Side-chain changes in a minibinder against a cyanobacterial diphosphokinase

A protein surface that mixes hydrocarbon with charge sets a binder two tasks: to cover the nonpolar side chains, and to accommodate the polar groups that lose water beside them. The site considered here, on 2-amino-4-hydroxy-6-hydroxymethyldihydropteridine diphosphokinase from Cyanobacteriota, is such a surface, with leucine, methionine and phenylalanine bordered by loops bearing glutamate, arginine and histidine. All structures and all changes in binding described below are predicted, not measured.

Target sequence: MPPLDEIPLAVALGSNQPSAVGSPRQTLLAVRPLLERLLLDWAAQDLRFRWSALHDTAPMGGPADQPRYCNAVVLVKGVQGQPMATAALDLLDGLQGLEARFGRDRSREQRWGPRSLDLDVLFWGELRLEHPRLMLPHPRLHLREFVLAPLLEAMQGSPKPLSPGRPDPAAPGRDC

Starting sequence of the 70-residue binder: DEDDYYRKNNREYISSLKKLIRALEDWKKNGDIDETDLYILARLFKWIAERADKSAVEEEFELFRRVLFR

Predicted structure:
């Protein structure tokens, strides 16, 4: 069991439609520092962030010709205190505000349609939450390769070049 | 036909559990995993295995335990 001041939190990011800042890749790159600020403000403490690379993935379901996704996961360490439903819902409010900043309009969305930005809480420690707005752990965490692979990558850290002058080995599904 | 449906559903859970087992094997081989990461991996495994038919994933559960405590 990790100590209470080290309880992990994970957030998934996805985009398969341009935003005001550009492509899905450009969108996720712009979101990363904003999401870190959001999490720091939400937790009101220092945090450690471990990011996956950006992954290019096929859309799951929906119409033919739906654009491919750019996906990433951030693992957040250092959140202190017991995971609580009210704090998780406050985080969700912040995440939805950030989505709206990048052009997501939930009042007009089609189910299974393209998204300029998706931010999902995957889990926060051992919190089990069945709220109409938020299910924790995320109910599709295990069924989505575009979540599980980046999550495992974030847990291990990103691969890095091991030898000077050598290209980094390409990983499947990475390269938005 | 109904049996094929359940087997297909369990195959997705089994595939995910096998990915977690491979991740644990790789991490132990490479030698640099902290306790928090190990805890997260174990919780993910348990969470996924709970959604499957328990009899269908018993083998993966035992293998994960063996790799974890090896």
């Amino acid at each position: 069991m990790p100590p209470l001041d080290e309880i992990p939190l994970a957030v998934a990011l996805g985009s398969n439609q341009p935003s005001a800042v550009g492509s899905p890749r450009q969108t996720l790159l712009a979101v990363r520092p904003l999401l870190e600020r959001l999490l720091l403000d939400w937790a009101a403490q220092d945090l450690r962030f471990r990011w996956s690379a950006l992954h290019d993935t096929a859309p799951m379901g929906g119409p033919a010709d739906q654009p491919r996704y750019c996906n990433a996961v951030v693992l957040v360490k250092g959140v202190q205190g017991q995971p609580m439903a009210t704090a998780a819902l406050d985080l969700l409010d912040g995440l939805q505000g950030l989505e709206a900043r990048f052009g997501r309009d939930r009042s007009r969305e089609q189910r299974w349609g393209p998204r300029s930005l998706d931010l999902d809480v995957l889990f926060w420690g051992e919190l089990r939450l069945e709220h109409p707005r938020l299910m924790l752990p995320h109910p599709r965490l295990h069924l989505r390769e575009f979540v599980l692979a980046p999550l495992l990558e974030a847990m291990q850290g990103s691969p890095k070049p091991l030898s000077p002058g050598r290209p980094d080995p390409a990983a499947p599904g990475r390269d938005c | 036909d109904e049996d094929d449906y359940y087997r297909k559903n369990n195959r997705e859970y089994i595939s995910s559990l096998k990915k977690l087992i491979r991740a644990l094997e790789d991490w132990k081989k490479n030698g640099d995993i902290d306790e928090t990461d190990l805890y997260i991996l174990a919780r993910l495994f348990k969470w996924i295995a709970e959604r499957a038919d328990k009899s269908a994933v018993e083998e993966e559960f035992e293998l994960f335990r063996r790799v974890l405590f090896r």

The binder meets the site with its second and third helices. Its L20, W27, I40 and L44 cover a nonpolar patch that includes target F123, L151, L152 and M155, while W47 and R51 lie against the target loop from P137 to H142. Changes always refer to binder residues. Each variant is made from, and compared with, the baseline, meaning the best design up to that point.

In silico, the R43L variant's affinity improves over the starting design. In the third helix, R43 forms a salt bridge with target E126 but also lies near the like charge of target R128. Leucine still rests against E126 and has neither charge interaction, while binder W47 trades target H138 and P139 for F123. Relief of repulsion plausibly outweighs the lost salt bridge. R43L enters the baseline.

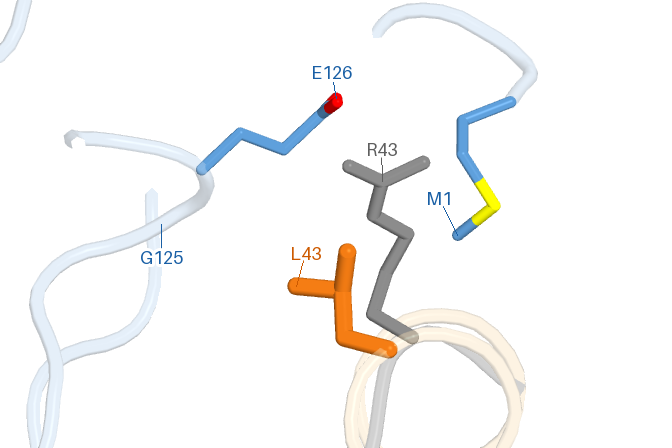
R43L beside target M1, G125 and E126, with the old side chain in gray, the new one in orange and target residues in blue. Throughout, dashed lines are the polar contacts of just the one model drawn; the text goes by what most predictions agree on, which may be fewer bonds.

With W27N+Y39L, the predicted hold on the target is neither tighter nor looser. W27 covers target M155 and Q156, whereas asparagine finds no lasting partner. Y39 lies along the target's N-terminal segment and hydrogen-bonds to E126, whereas leucine only grazes P8. The contacts do not explain why these losses cost so little. The baseline is unchanged.

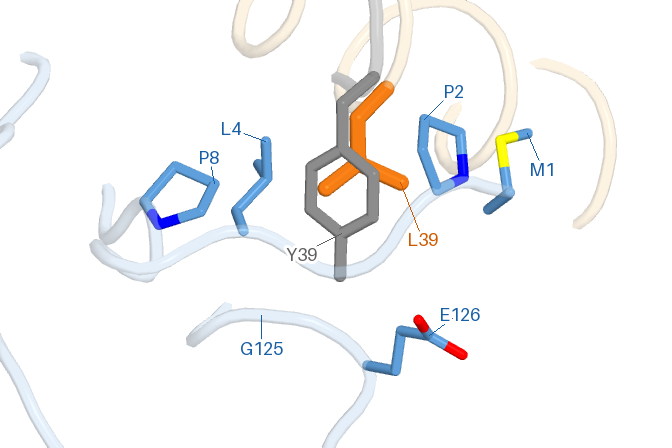
Y39L with target M1, P2, L4, P8 and E126.

The computed consequence of D37I+I48H is weakened binding. Isoleucine at 37 keeps the aspartate's contact with target M155 but gives up its salt bridges to target R50 and K77. Histidine at 48 touches target H142, as isoleucine does, though with a more polar group. This variant alone cannot apportion the loss, and neither change is kept.

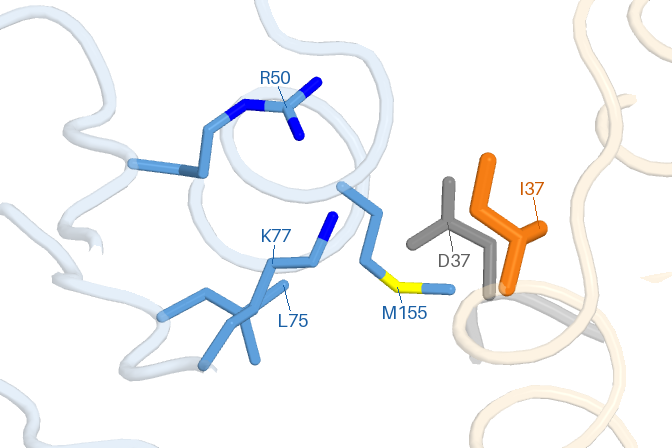
D37I with target R50, L75, K77 and M155.

When Y13F+D37A is present, the binder's grip is expected to stay about the same. Phenylalanine at 13 retains target H142 and lets go of L143. Alanine at 37 still touches target M155, without either salt bridge. Those bridges therefore seem dispensable, which casts suspicion on I48H in the preceding variant. The baseline stays as it is.

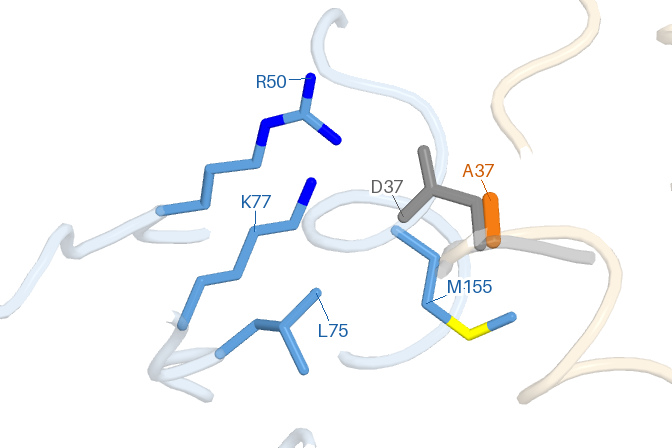
D37A with target R50, L75, K77 and M155.

The modelled affinity of D3Y+L20W, set against the baseline, comes out far behind. Position 3, in the first helix, has no stable target contact with either side chain. In the second helix, L20 sits against target L152, and the much larger tryptophan lies against L148 instead. Binder R51 also loses its hydrogen bond to the backbone of target P139. Excess bulk at 20 may disturb the seating of the helices, and the pair is discarded.

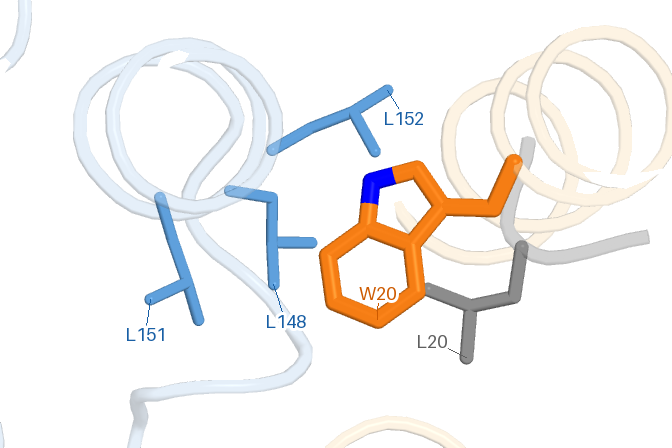
L20W with target L148, L151 and L152.

The L20W+E35V variant is predicted to bind much less strongly. Here the indole reaches target L148, L151, L152 and M155, and valine at 35 touches target P2, where glutamate has no partner. However, binder S16 loses its hydrogen bond to the backbone of target H142. L20W is never tested alone, but its presence in both large losses suggests that a ring can touch more residues while fitting less well. Neither change is carried forward.

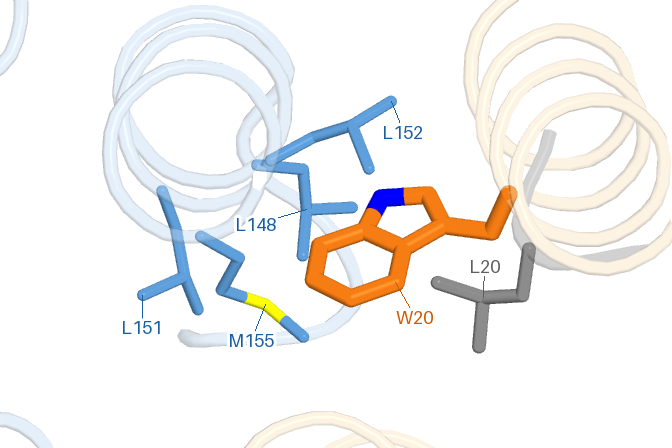
L20W with target L148, L151, L152 and M155.

In silico, the affinity of the E2T variant is on par with the baseline. Neither glutamate nor threonine engages the target from this position at the start of the first helix. Elsewhere, binder W27 gains target L152 and binder T36 loses target P8. The change is not adopted.

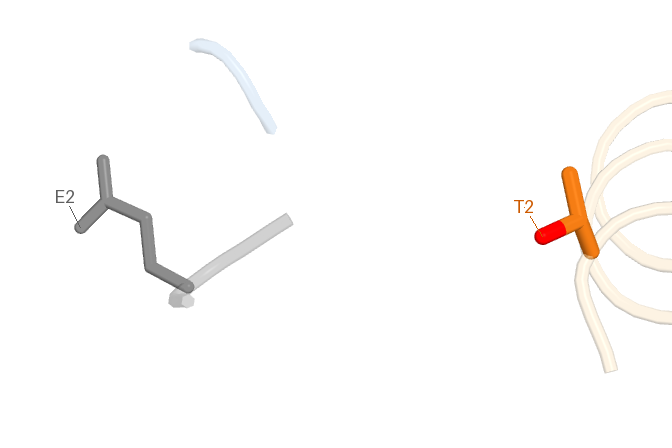
E2T, with the old binder laid onto the new pose and no target residue near enough to draw.

For D37V, the computed hold on the target is essentially unaltered. Valine keeps the contact with target M155 and cannot pair with target R50 or K77. Made alone, this change is more direct evidence that the charge at 37 contributes little overall, perhaps because water competes well for such ion pairs. The baseline retains aspartate.

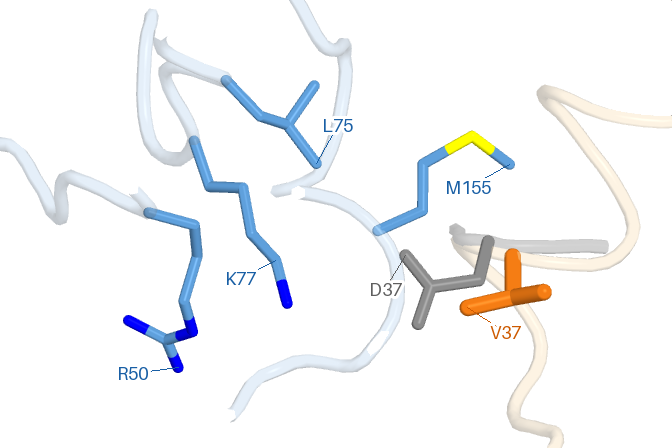
D37V with target R50, L75, K77 and M155.

The predicted consequence of Y6H is strengthened binding. Neither ring makes a steady contact with the target from this first-helix position. The differences appear in the second helix, where S15 gains a hydrogen bond to target R144, and K19 exchanges its salt bridge with target E145 for packing against L148 and L152. The effect is presumably indirect, and the contacts do not show how it arises. Y6H joins R43L in the baseline.

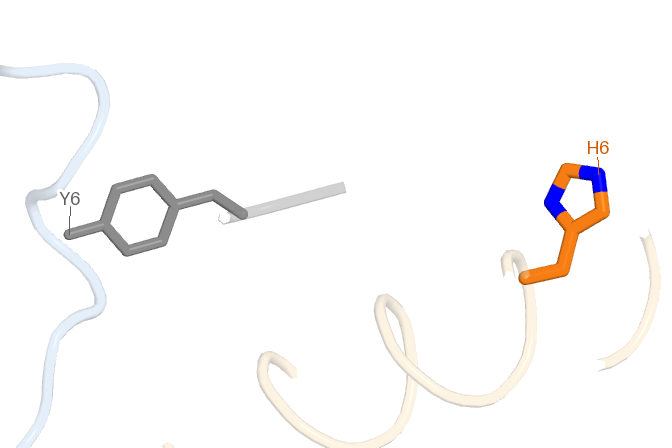
Y6H, with the old binder laid onto the new pose and no target residue near enough to draw.

With Y13L+W47R in place, the binder's hold is expected to loosen greatly. Leucine at 13 preserves the contact with target H142. W47 lies against target F123, P137 and L141; arginine keeps only P137 of these, reaches E126 and hydrogen-bonds to its backbone, and brings a positive charge close to target R128. Lost nonpolar cover and added repulsion are the likely costs, although Y13L may contribute. The variant is set aside.

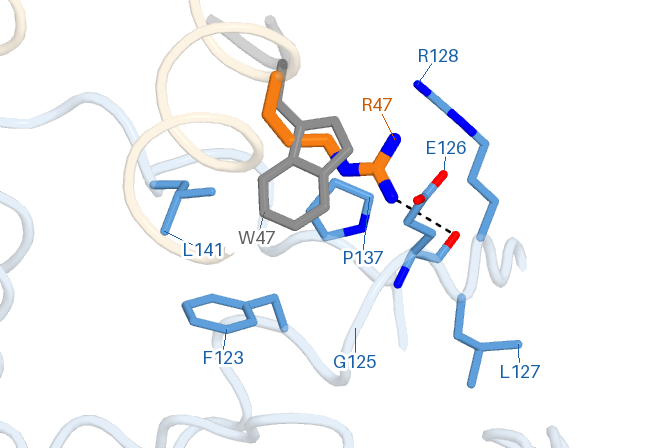
W47R with target F123, E126, R128, P137 and L141.

Set against the baseline, the modelled affinity of I40M comes out even. I40 nestles among target P8, L75, F123 and M155. Methionine keeps all but L75, and binder L44 picks up a contact with F123. A flexible nonpolar side chain of similar volume appears to be an adequate substitute, but the baseline keeps isoleucine.

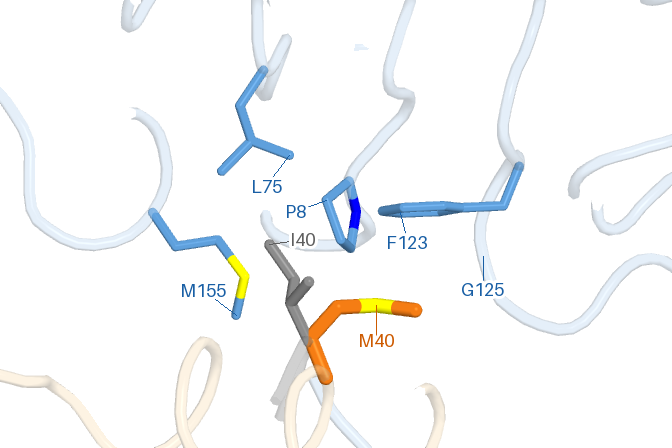
I40M with target P8, L75, F123 and M155.

The D37W+E50A variant is predicted to bind far less strongly. Tryptophan at 37 replaces the salt bridges with packing across target R50, L75, K77 and M155, while alanine removes the salt bridge from binder E50 to target R128. The second helix also loses contacts with target R144, L148 and L152. Since valine at 37 is tolerated, loss of the aspartate is an unlikely cause. The bulk of the indole, the missing partner for R128, or both may be responsible, and neither change is kept.

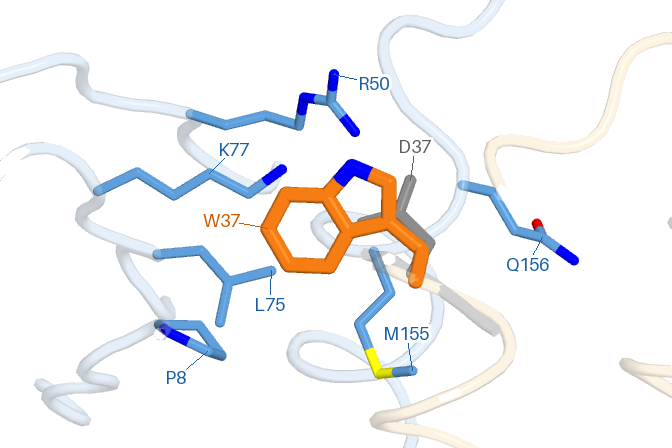
D37W with target R50, L75, K77 and M155.

In silico, the R51E variant's affinity declines relative to the baseline. R51 rests on target P139 and hydrogen-bonds to the backbone of H138 and P139. Glutamate cannot donate hydrogen bonds to backbone carbonyls, and it settles against target H142 instead. The bond from binder S15 to target R144 also disappears. Arginine is retained.

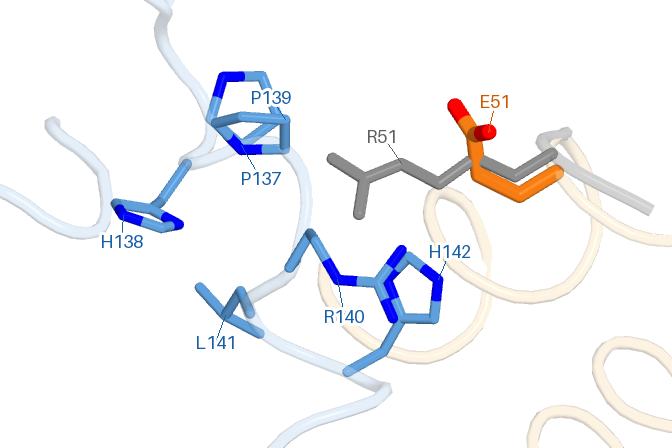
R51E with the target loop from P137 to H142.

For R51I, the computed effect is a looser hold. Isoleucine makes no lasting contact with the target, so both the backbone hydrogen bonds and the packing against P139 are gone. Because an acidic and a nonpolar replacement both fall short, loss of the arginine's own interactions is a better explanation than charge reversal alone. The baseline again keeps R51.

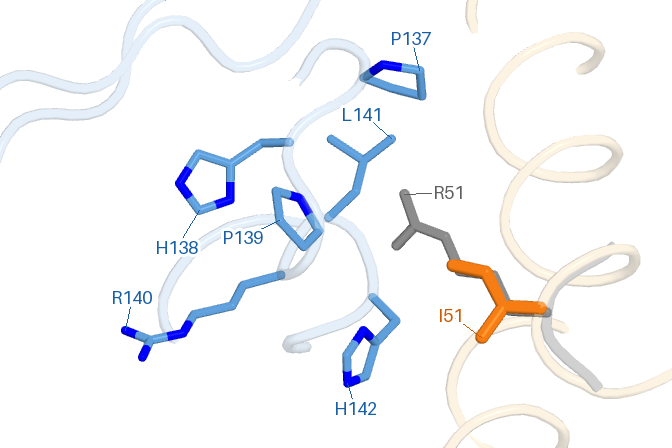
R51I with the target loop from P137 to H142.

The modelled consequence of I40V is weakened binding. Valine, shorter by one carbon, still touches target P8, F123 and M155 but no longer reaches L75. Methionine also loses L75, without penalty, so the difference more probably reflects how fully the side chain fills this space. I40 stays.

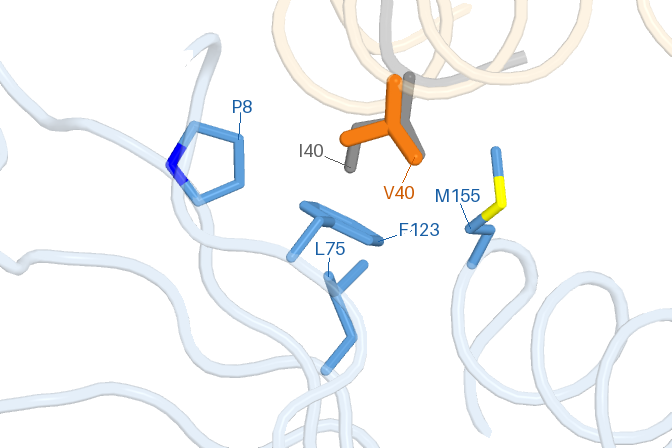
I40V with target P8, L75, F123 and M155.

When T36I+D37N is present, the binder's grip is expected to tighten. T36 leans on target K77, whereas isoleucine lies against target E6. Asparagine at 37 gives up the salt bridges to target R50 and K77, stays against M155 and adds a hydrogen bond to its backbone. Binder D34 also loses its salt bridge to K77. An amide can donate a hydrogen bond where a carboxylate cannot, which may help, but neither change is tested separately. Both enter the baseline.

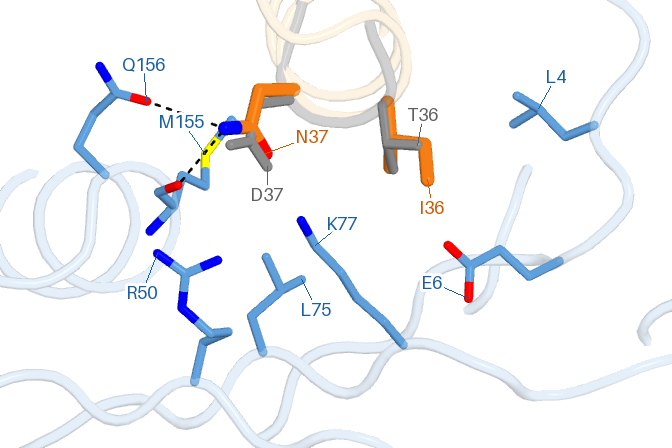
T36I+D37N with target E6, R50, K77 and M155.

The predicted affinity of S15K, set against this baseline, comes out behind. S15 touches target R144 and hydrogen-bonds to it, whereas lysine finds no stable partner. Binder K19 shifts from R144 to target E145, and binder E12 and S16 lose their packing against target H142. A small hydroxyl group probably suits the neighbouring arginine better than a long cation does. The change is dropped.

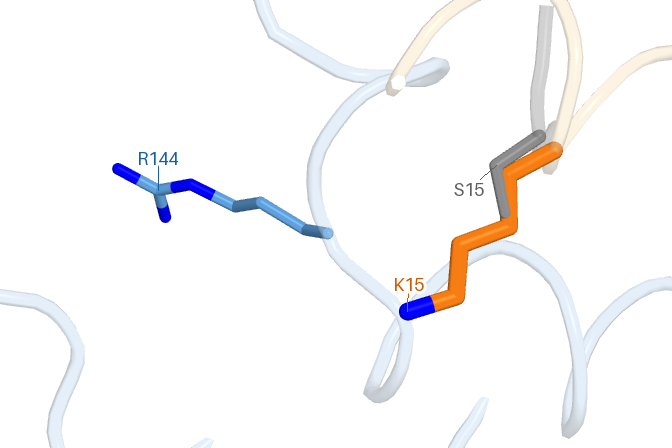
S15K with target R144.

The best design overall is Y6H+T36I+D37N+R43L, which is predicted to bind far better than the starting design and has a confidently modelled interface.

Final sequence: DEDDYHRKNNREYISSLKKLIRALEDWKKNGDIDEINLYILALLFKWIAERADKSAVEEEFELFRRVLFR

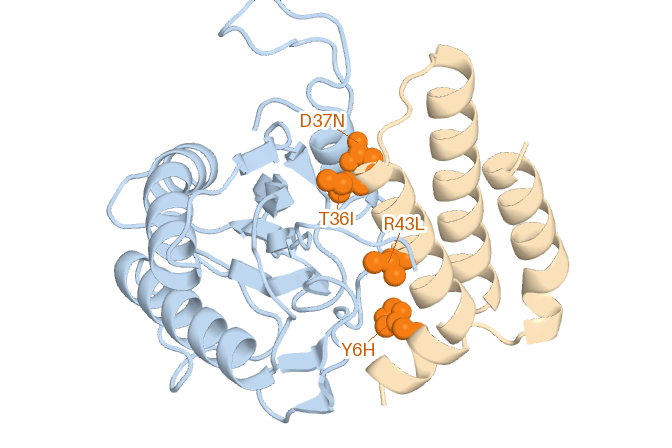
The final complex, with the target in pale blue, the binder in pale orange and the side chains that differ from the start as orange spheres.

For this target, the predictions favor a nonpolar centre with side chains of well-matched size. That means leucine at binder position 20 against target L148 and L152, isoleucine or methionine at 40 against target P8, F123 and M155, and tryptophan at 47 against target F123, P137 and L141. The evidence for 20 and 47 comes only from paired changes. The aromatic residues at 27 and 39 appear less important, despite their contacts.

Around that centre, the predictions favor hydrogen bonds: arginine at 51 to the backbone of target H138 and P139, serine at 15 to target R144, and asparagine at 37, accompanied by isoleucine at 36, to the backbone of target M155. Near target R128 they favor leucine over arginine at 43, and possibly an acidic partner at 50, whereas salt bridges to target R50 and K77 seem optional. Histidine at 6 is favored without touching the target. The changes to avoid are tryptophan at 20, a smaller side chain at 40, loss of the arginine at 51, and added positive charge facing target R128 or R144.